A site that sets charged side chains beside greasy ones poses a double problem: a binder has to cover the hydrocarbon without stranding a charge away from water. Here the target is a type II toxin-antitoxin system RelE/ParE family toxin from Chromatiaceae, and its helices present just such a mixture of carboxylates, arginines and nonpolar residues. The binder is a nanobody, numbered sequentially along its chain. All structures and outcomes that follow are computed, and none has been tested in the laboratory.

Target sequence: MTGKPLIRRKRARRDLEEAADDYFAEGGEALELRFIDAIEHTLNLIADRPAIGSLRYAHALQRSDLRCFQAKRFPYLVFYIEFPDRIDVLRILHGRRDIPTNLQEASGDDDDF

Starting nanobody: QVQLQESGGGLVQAGGSLRLSCAASGSDALILSMDWDRQAPGKQRELVATITRHGRTNYADSVKGRFTISRDNAKNTVYLQMNSLKPEDTAVYYCNARAYPWSGPIQKYWGQGTQVTVSS

Co-folded model of the target and the binder:
Amino acid sequence: MTGKPLIRRKRARRDLEEAADDYFAEGGEALELRFIDAIEHTLNLIADRPAIGSLRYAHALQRSDLRCFQAKRFPYLVFYIEFPDRIDVLRILHGRRDIPTNLQEASGDDDDF
Amino acid sequence: QVQLQESGGGLVQAGGSLRLSCAASGSDALILSMDWDRQAPGKQRELVATITRHGRTNYADSVKGRFTISRDNAKNTVYLQMNSLKPEDTAVYYCNARAYPWSGPIQKYWGQGTQVTVSS
Repeated sequence: MTGKPLIRRKRARRDLEEAADDYFAEGGEALELRFIDAIEHTLNLIADRPAIGSLRYAHALQRSDLRCFQAKRFPYLVFYIEFPDRIDVLRILHGRRDIPTNLQEASGDDDDF
Repeated sequence: QVQLQESGGGLVQAGGSLRLSCAASGSDALILSMDWDRQAPGKQRELVATITRHGRTNYADSVKGRFTISRDNAKNTVYLQMNSLKPEDTAVYYCNARAYPWSGPIQKYWGQGTQVTVSS
């Protein structure tokens, strides 16, 4: 299903901006840019092969088609759903801070990616 | 993707003022910085002023103290206030943005330019 348009939902845009602001506060514009570059790379991988994302949280969040994939070198997960005509990016969340620990623990061992 | 539209150029007497505007539209892209460049006839394009999404500004030495870049995040618009204009400020002024468009890499987007002419 390569070549589908990747659509960011409004909340995902806000998630990226907030995370970028956090990295700017931590390490300035250089760290912020490296984070944005990592997200761009992750979105390219998802757009190319949308099935690479884990269904780790799908059951717990009651979204059977919800996938996530972690950005390289950053503890952020991109949450997305593939539709026949598009891929929607729903959220970009910190894996430990933004996702309750009990959901992380319940899902981790069943990830088949 | 990001579309940039400049306005506010024109003819002005030396010592006068102009305010350029650059409106960004057509995209949910994350705008990282916005710049004003200029190009006079027969010269290379040069950076005039920049502003980052966090408000940090930088100016060419030739315009420091005379030009001020600012932004209105609610309107997605960047301004260049040009005071104490000199004939050597005559150029086409270009707005550009470095932005992440979500559908590709971080890249620059350019407006078509607006002419500023400063007469003696």

In the starting model, CDR1 lies against the target's R13, E17 and I36. CDR2 faces the target's acidic D21, E29 and E32, while CDR3 lays aromatic rings around its L16. Each step makes one or more substitutions in the nanobody and is compared with the incumbent, the best design so far.

The first step is G104K, at a CDR3 glycine that only grazes the target's E40. Predicted affinity falls, and the starting design stays. The lysine also does no more than graze E40, so the loop may be giving up glycine's flexibility without gaining a salt bridge.

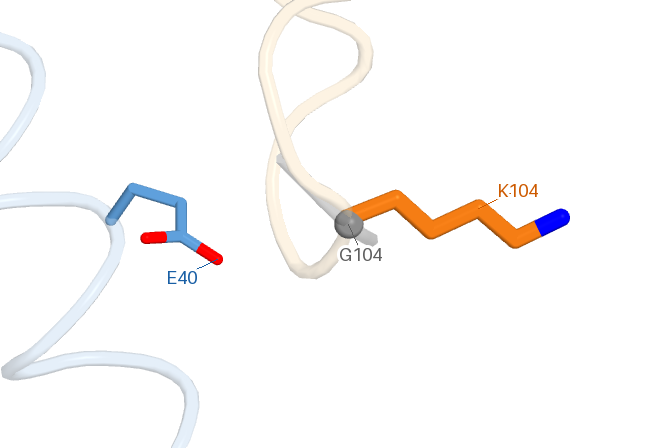
G104K beside the target's E40, with the old side chain in gray, the new one in orange and target residues in blue. Throughout, dashed lines are the polar contacts of just the one model drawn; the discussion ignores those that don't recur across predictions.

Next comes H54L/Y100W. H54 rests against the target's F24 and E32 and hydrogen-bonds to the latter, while Y100 lies over its L16, I36 and E40. Predicted affinity falls sharply, and the nanobody has no reliable placement. Leucine cannot hydrogen-bond to E32 and tryptophan may be too bulky, but the two effects cannot be separated.

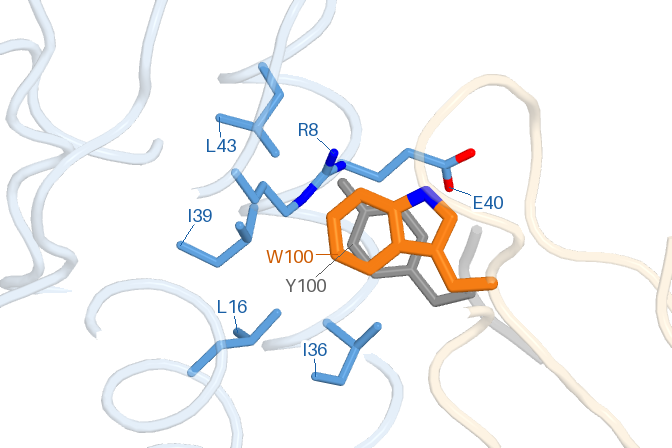
Y100W among the target's R8, L16, I36, I39, E40 and L43.

Y100F removes only the hydroxyl from that same ring over the target's L16, I36 and E40. Predicted affinity rises, and this design becomes the incumbent. Phenylalanine touches the same residues, so the likely gain is that a largely nonpolar patch no longer has to accommodate a polar group, which is costly to strip of water.

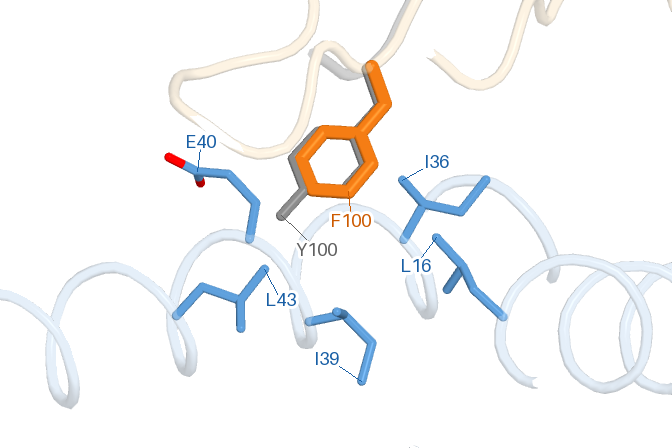
Y100F with the target's L16, I36, I39, E40 and L43.

D28V/R53Y alters two charged residues. In the incumbent, D28 forms a salt bridge with the target's R8 and a backbone-mediated hydrogen bond with R13, and R53 pairs with the target's D21 and E32. The result is a steep fall in predicted affinity, with no trustworthy binding mode. Neither replacement is charged, so the loss of either pairing could be responsible.

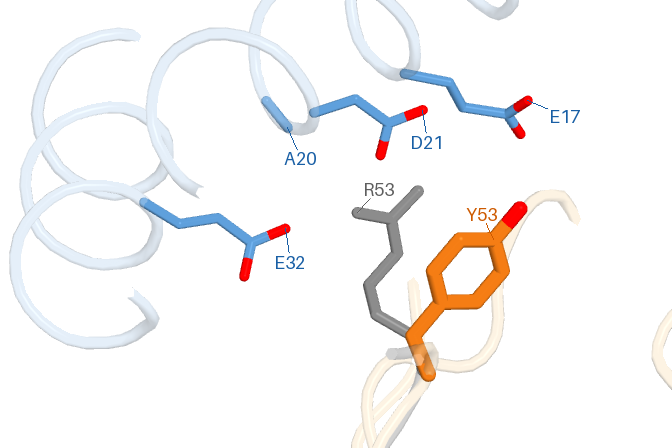
R53Y near the target's E17, A20, D21 and E32, with the variant laid onto the earlier design's pose.

A29T/F100Y enlarges an alanine that brushes the target's R13 and restores the hydroxyl to the ring over L16, I36 and E40. Predicted affinity falls a long way. T29 makes no lasting contact, and although Y100 keeps the ring's partners, the nanobody's W102 loses the target's A12, L43 and I92. The drop is larger than the earlier gain from Y100F, which suggests that threonine adds a cost of its own.

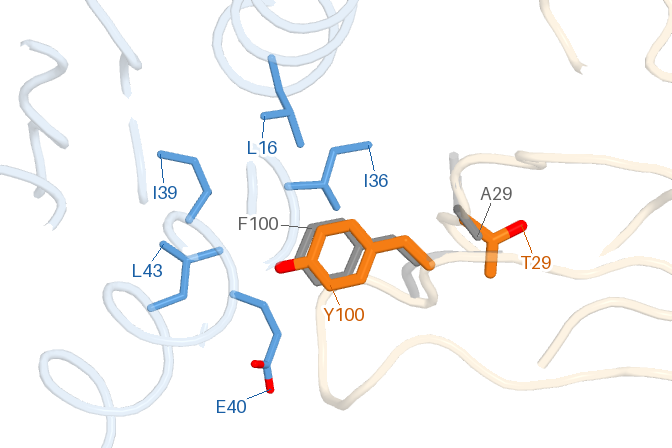
F100Y and A29T, shown with the target's L16, I36, I39, E40 and L43.

In T52S/R98N, the threonine touches and hydrogen-bonds to the target's E29, whereas the arginine has no regular partner. Predicted affinity is essentially unchanged, and the incumbent stays. Serine keeps the hydrogen bond, and N98 is as unengaged as its predecessor. The methyl group of T52 appears dispensable.

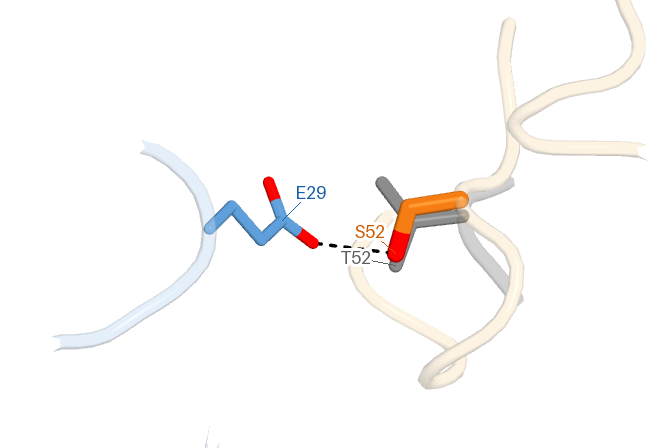
T52S next to the target's E29.

D28L/G104N replaces the aspartate held by the target's R8 and R13, along with the glycine at the edge of E40. There is a large fall in predicted affinity. L28 only skims the two arginines, and N104 finds no stable partner. A lost salt bridge is a plausible cause, though removing this glycine has already proved costly once.

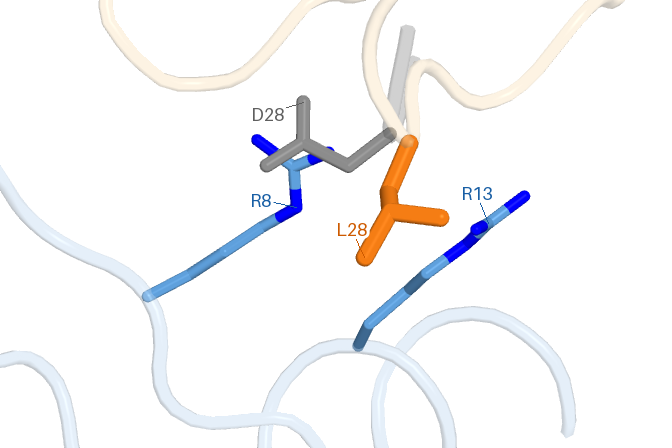
D28L with the target's R8 and R13.

R53I changes only the arginine that bridges the target's D21 and E32. Predicted affinity falls heavily, and the complex no longer settles into a credible arrangement. This step isolates position 53. A short, branched hydrocarbon can neither reach nor compensate those carboxylates, so the arginine's length and charge probably anchor CDR2.

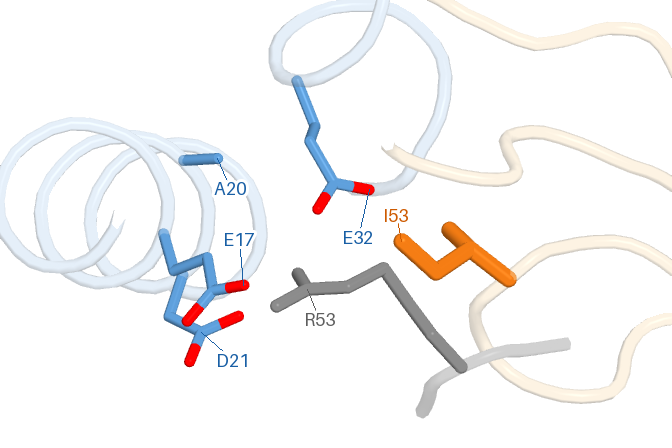
R53I among the target's E17, A20, D21 and E32.

R56K swaps one base for another at the salt bridge to the target's E29. Predicted affinity holds about level, and the substitution is not carried forward. Lysine makes no persistent contact, and the nanobody's T52 lets go of E29 too. Since these losses cost so little, the contacts with E29 seem peripheral.

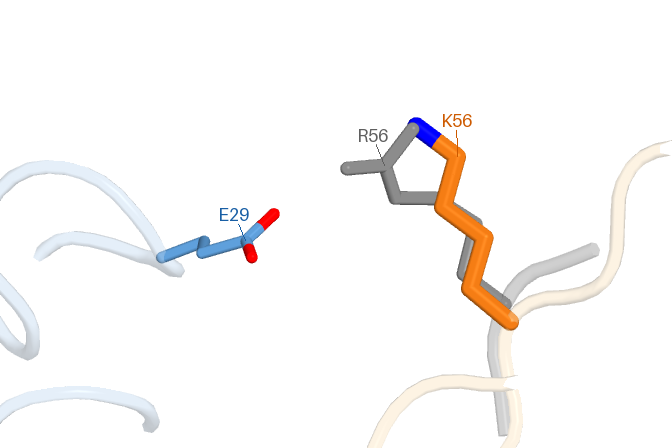
R56K beside the target's E29.

D28Q/R53N puts amides in place of the aspartate paired with the target's R8 and the arginine paired with its D21 and E32. Predicted affinity falls far below the incumbent's, and the binding position is uncertain. Amides can hydrogen-bond but carry no charge, so polarity alone appears insufficient at one or both positions.

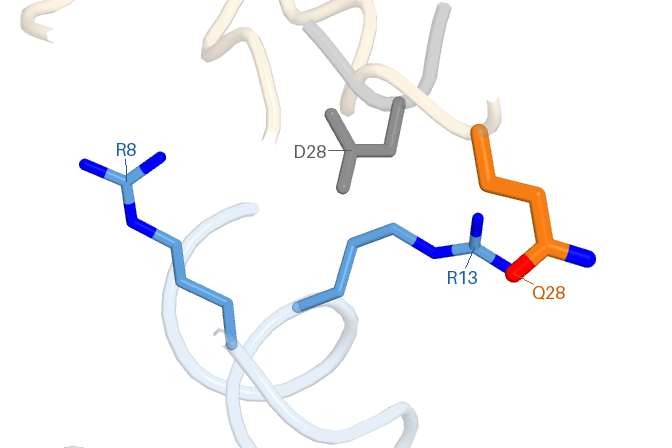
D28Q near the target's R8 and R13.

H54L/W102M changes two rings. H54 contacts the target's D21, F24 and E32, with a hydrogen bond to E32, and W102 spreads across its R8, A12, R13, L16, L43 and I92. Predicted affinity falls greatly. L54 keeps only F24, M102 keeps only a backbone hydrogen bond with R8, and the nanobody's D28 loses its salt bridge. New contacts elsewhere, including a backbone hydrogen bond from F100 to the target's R8, apparently cannot replace what the rings supply together.

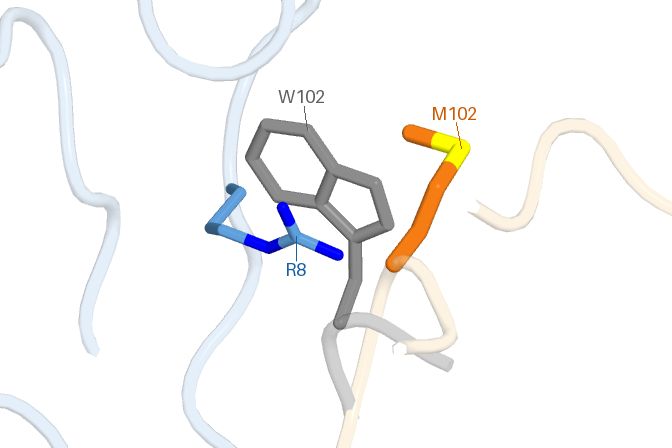
W102M by the target's R8, with the old binder laid onto the new pose.

R53H/H54R exchanges the neighbors that share the target's D21 and E32, the histidine also leaning on F24. Again predicted affinity falls steeply. The nanobody shifts: R54 takes over the salt bridges and touches F24 and E29, while H53 hydrogen-bonds to E32. The nanobody's R98 reaches the target's D37, but D28, L30 and W102 each lose some packing. Presenting the same charge from the next position seems to pull the other loops out of register.

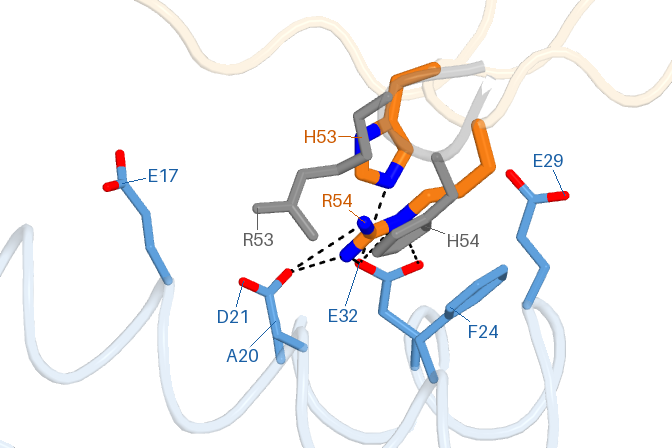
H54R and R53H with the target's E17, A20, D21, F24, E29 and E32.

D28E lengthens the acid that engages the target's R8 and R13. Predicted affinity scarcely moves, so the incumbent keeps its aspartate. Glutamate retains the salt bridge to R8 but not the other contacts, suggesting that charge matters more here than exact fit.

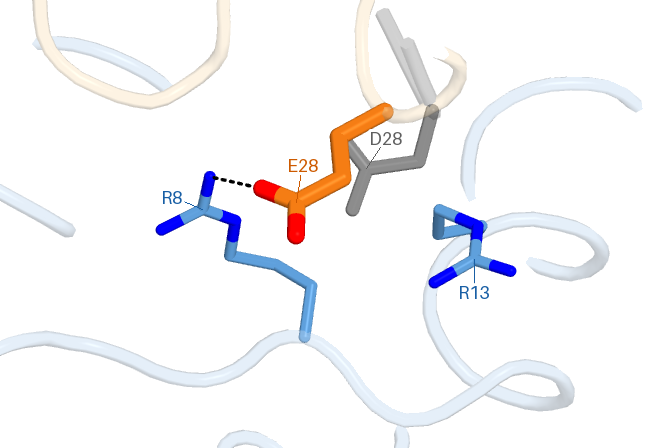
D28E with the target's R8 and R13.

D28L/R53Q takes the same acid away from the target's R8 and removes the arginine from its D21 and E32. A sharp fall in predicted affinity follows, and no dependable pose emerges. Glutamine is longer than asparagine but still neutral. The result fits a need for arginine at 53, although D28L may share the blame.

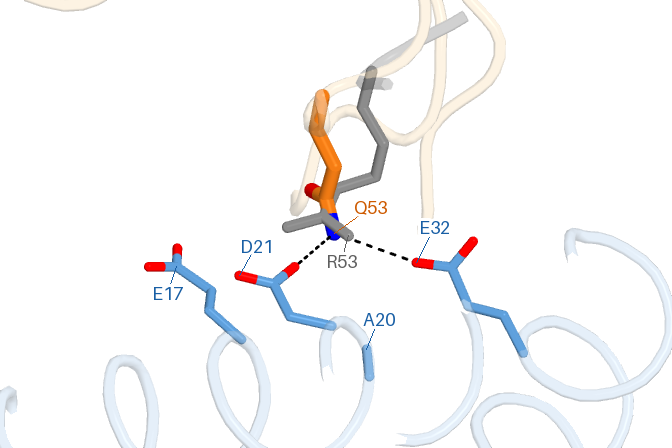
R53Q near the target's E17, A20, D21 and E32.

R56Q/G104E changes the arginine paired with the target's E29 and the glycine bordering its E40. Predicted affinity falls. Q56 rests on the target's F24 instead, E104 hardly meets E40, and the nanobody's T52 and I106 lose E29 and I36 respectively. Repulsion between the glutamates is possible, but lysine at 104 also does worse, so loss of glycine is a more consistent explanation. The missing charge at 56 may contribute.

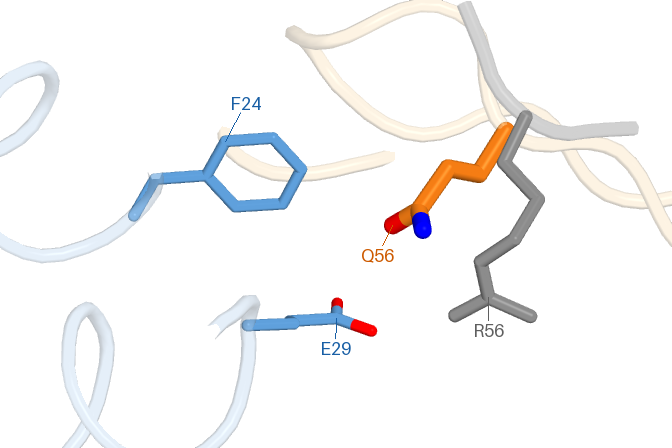
R56Q with the target's F24 and E29.

M34I/R98E changes two residues that have no consistent contact with the target. Predicted affinity rises, and both substitutions join the incumbent. Neither new side chain engages the target either, but the nanobody's I106 moves from the target's I36 to E40, gaining a backbone hydrogen bond. The pair may alter how the loops are supported, though the contacts do not establish why it helps or which substitution matters.

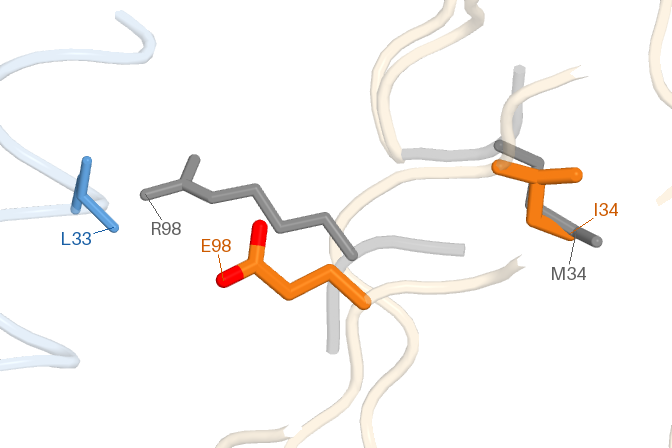
R98E and M34I, with the target's L33.

The best design overall is therefore M34I/R98E/Y100F, whose predicted affinity is far above that of the start.

Final nanobody: QVQLQESGGGLVQAGGSLRLSCAASGSDALILSIDWDRQAPGKQRELVATITRHGRTNYADSVKGRFTISRDNAKNTVYLQMNSLKPEDTAVYYCNAEAFPWSGPIQKYWGQGTQVTVSS

Its interface is modelled with moderate confidence. R53 now pairs with the target's E17 as well as D21 and E32, and D28 pairs with R13. CDR3 runs along the target's strand, where F100, P101 and W102 make hydrogen bonds involving backbone atoms with R8, and S103 bonds to the backbone of L6.

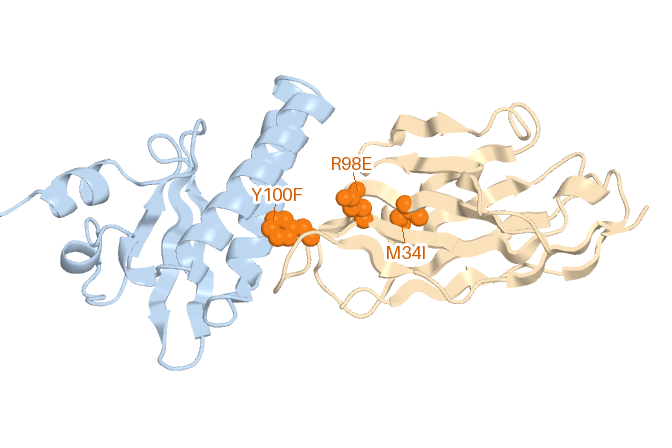
The final complex, with the target in pale blue, the nanobody in pale orange and side chains that differ from the start as orange spheres.

For this target, the predictions favor complementary charges around a hydrophobic center. The clearest requirement is arginine at nanobody position 53, facing the target's D21 and E32. Position 28 suits either acid, directed toward the target's R8 or R13. Over the target's L16 and I36, position 100 does better with phenylalanine than with tyrosine. H54 and W102 are worth keeping, though they are only ever changed in pairs of substitutions, and I34 and E98 are favored together. The contacts from 52 and 56 to the target's E29 tolerate conservative changes. The predictions argue against neutralizing 28 and 53, moving the arginine to 54, or replacing the glycine at 104.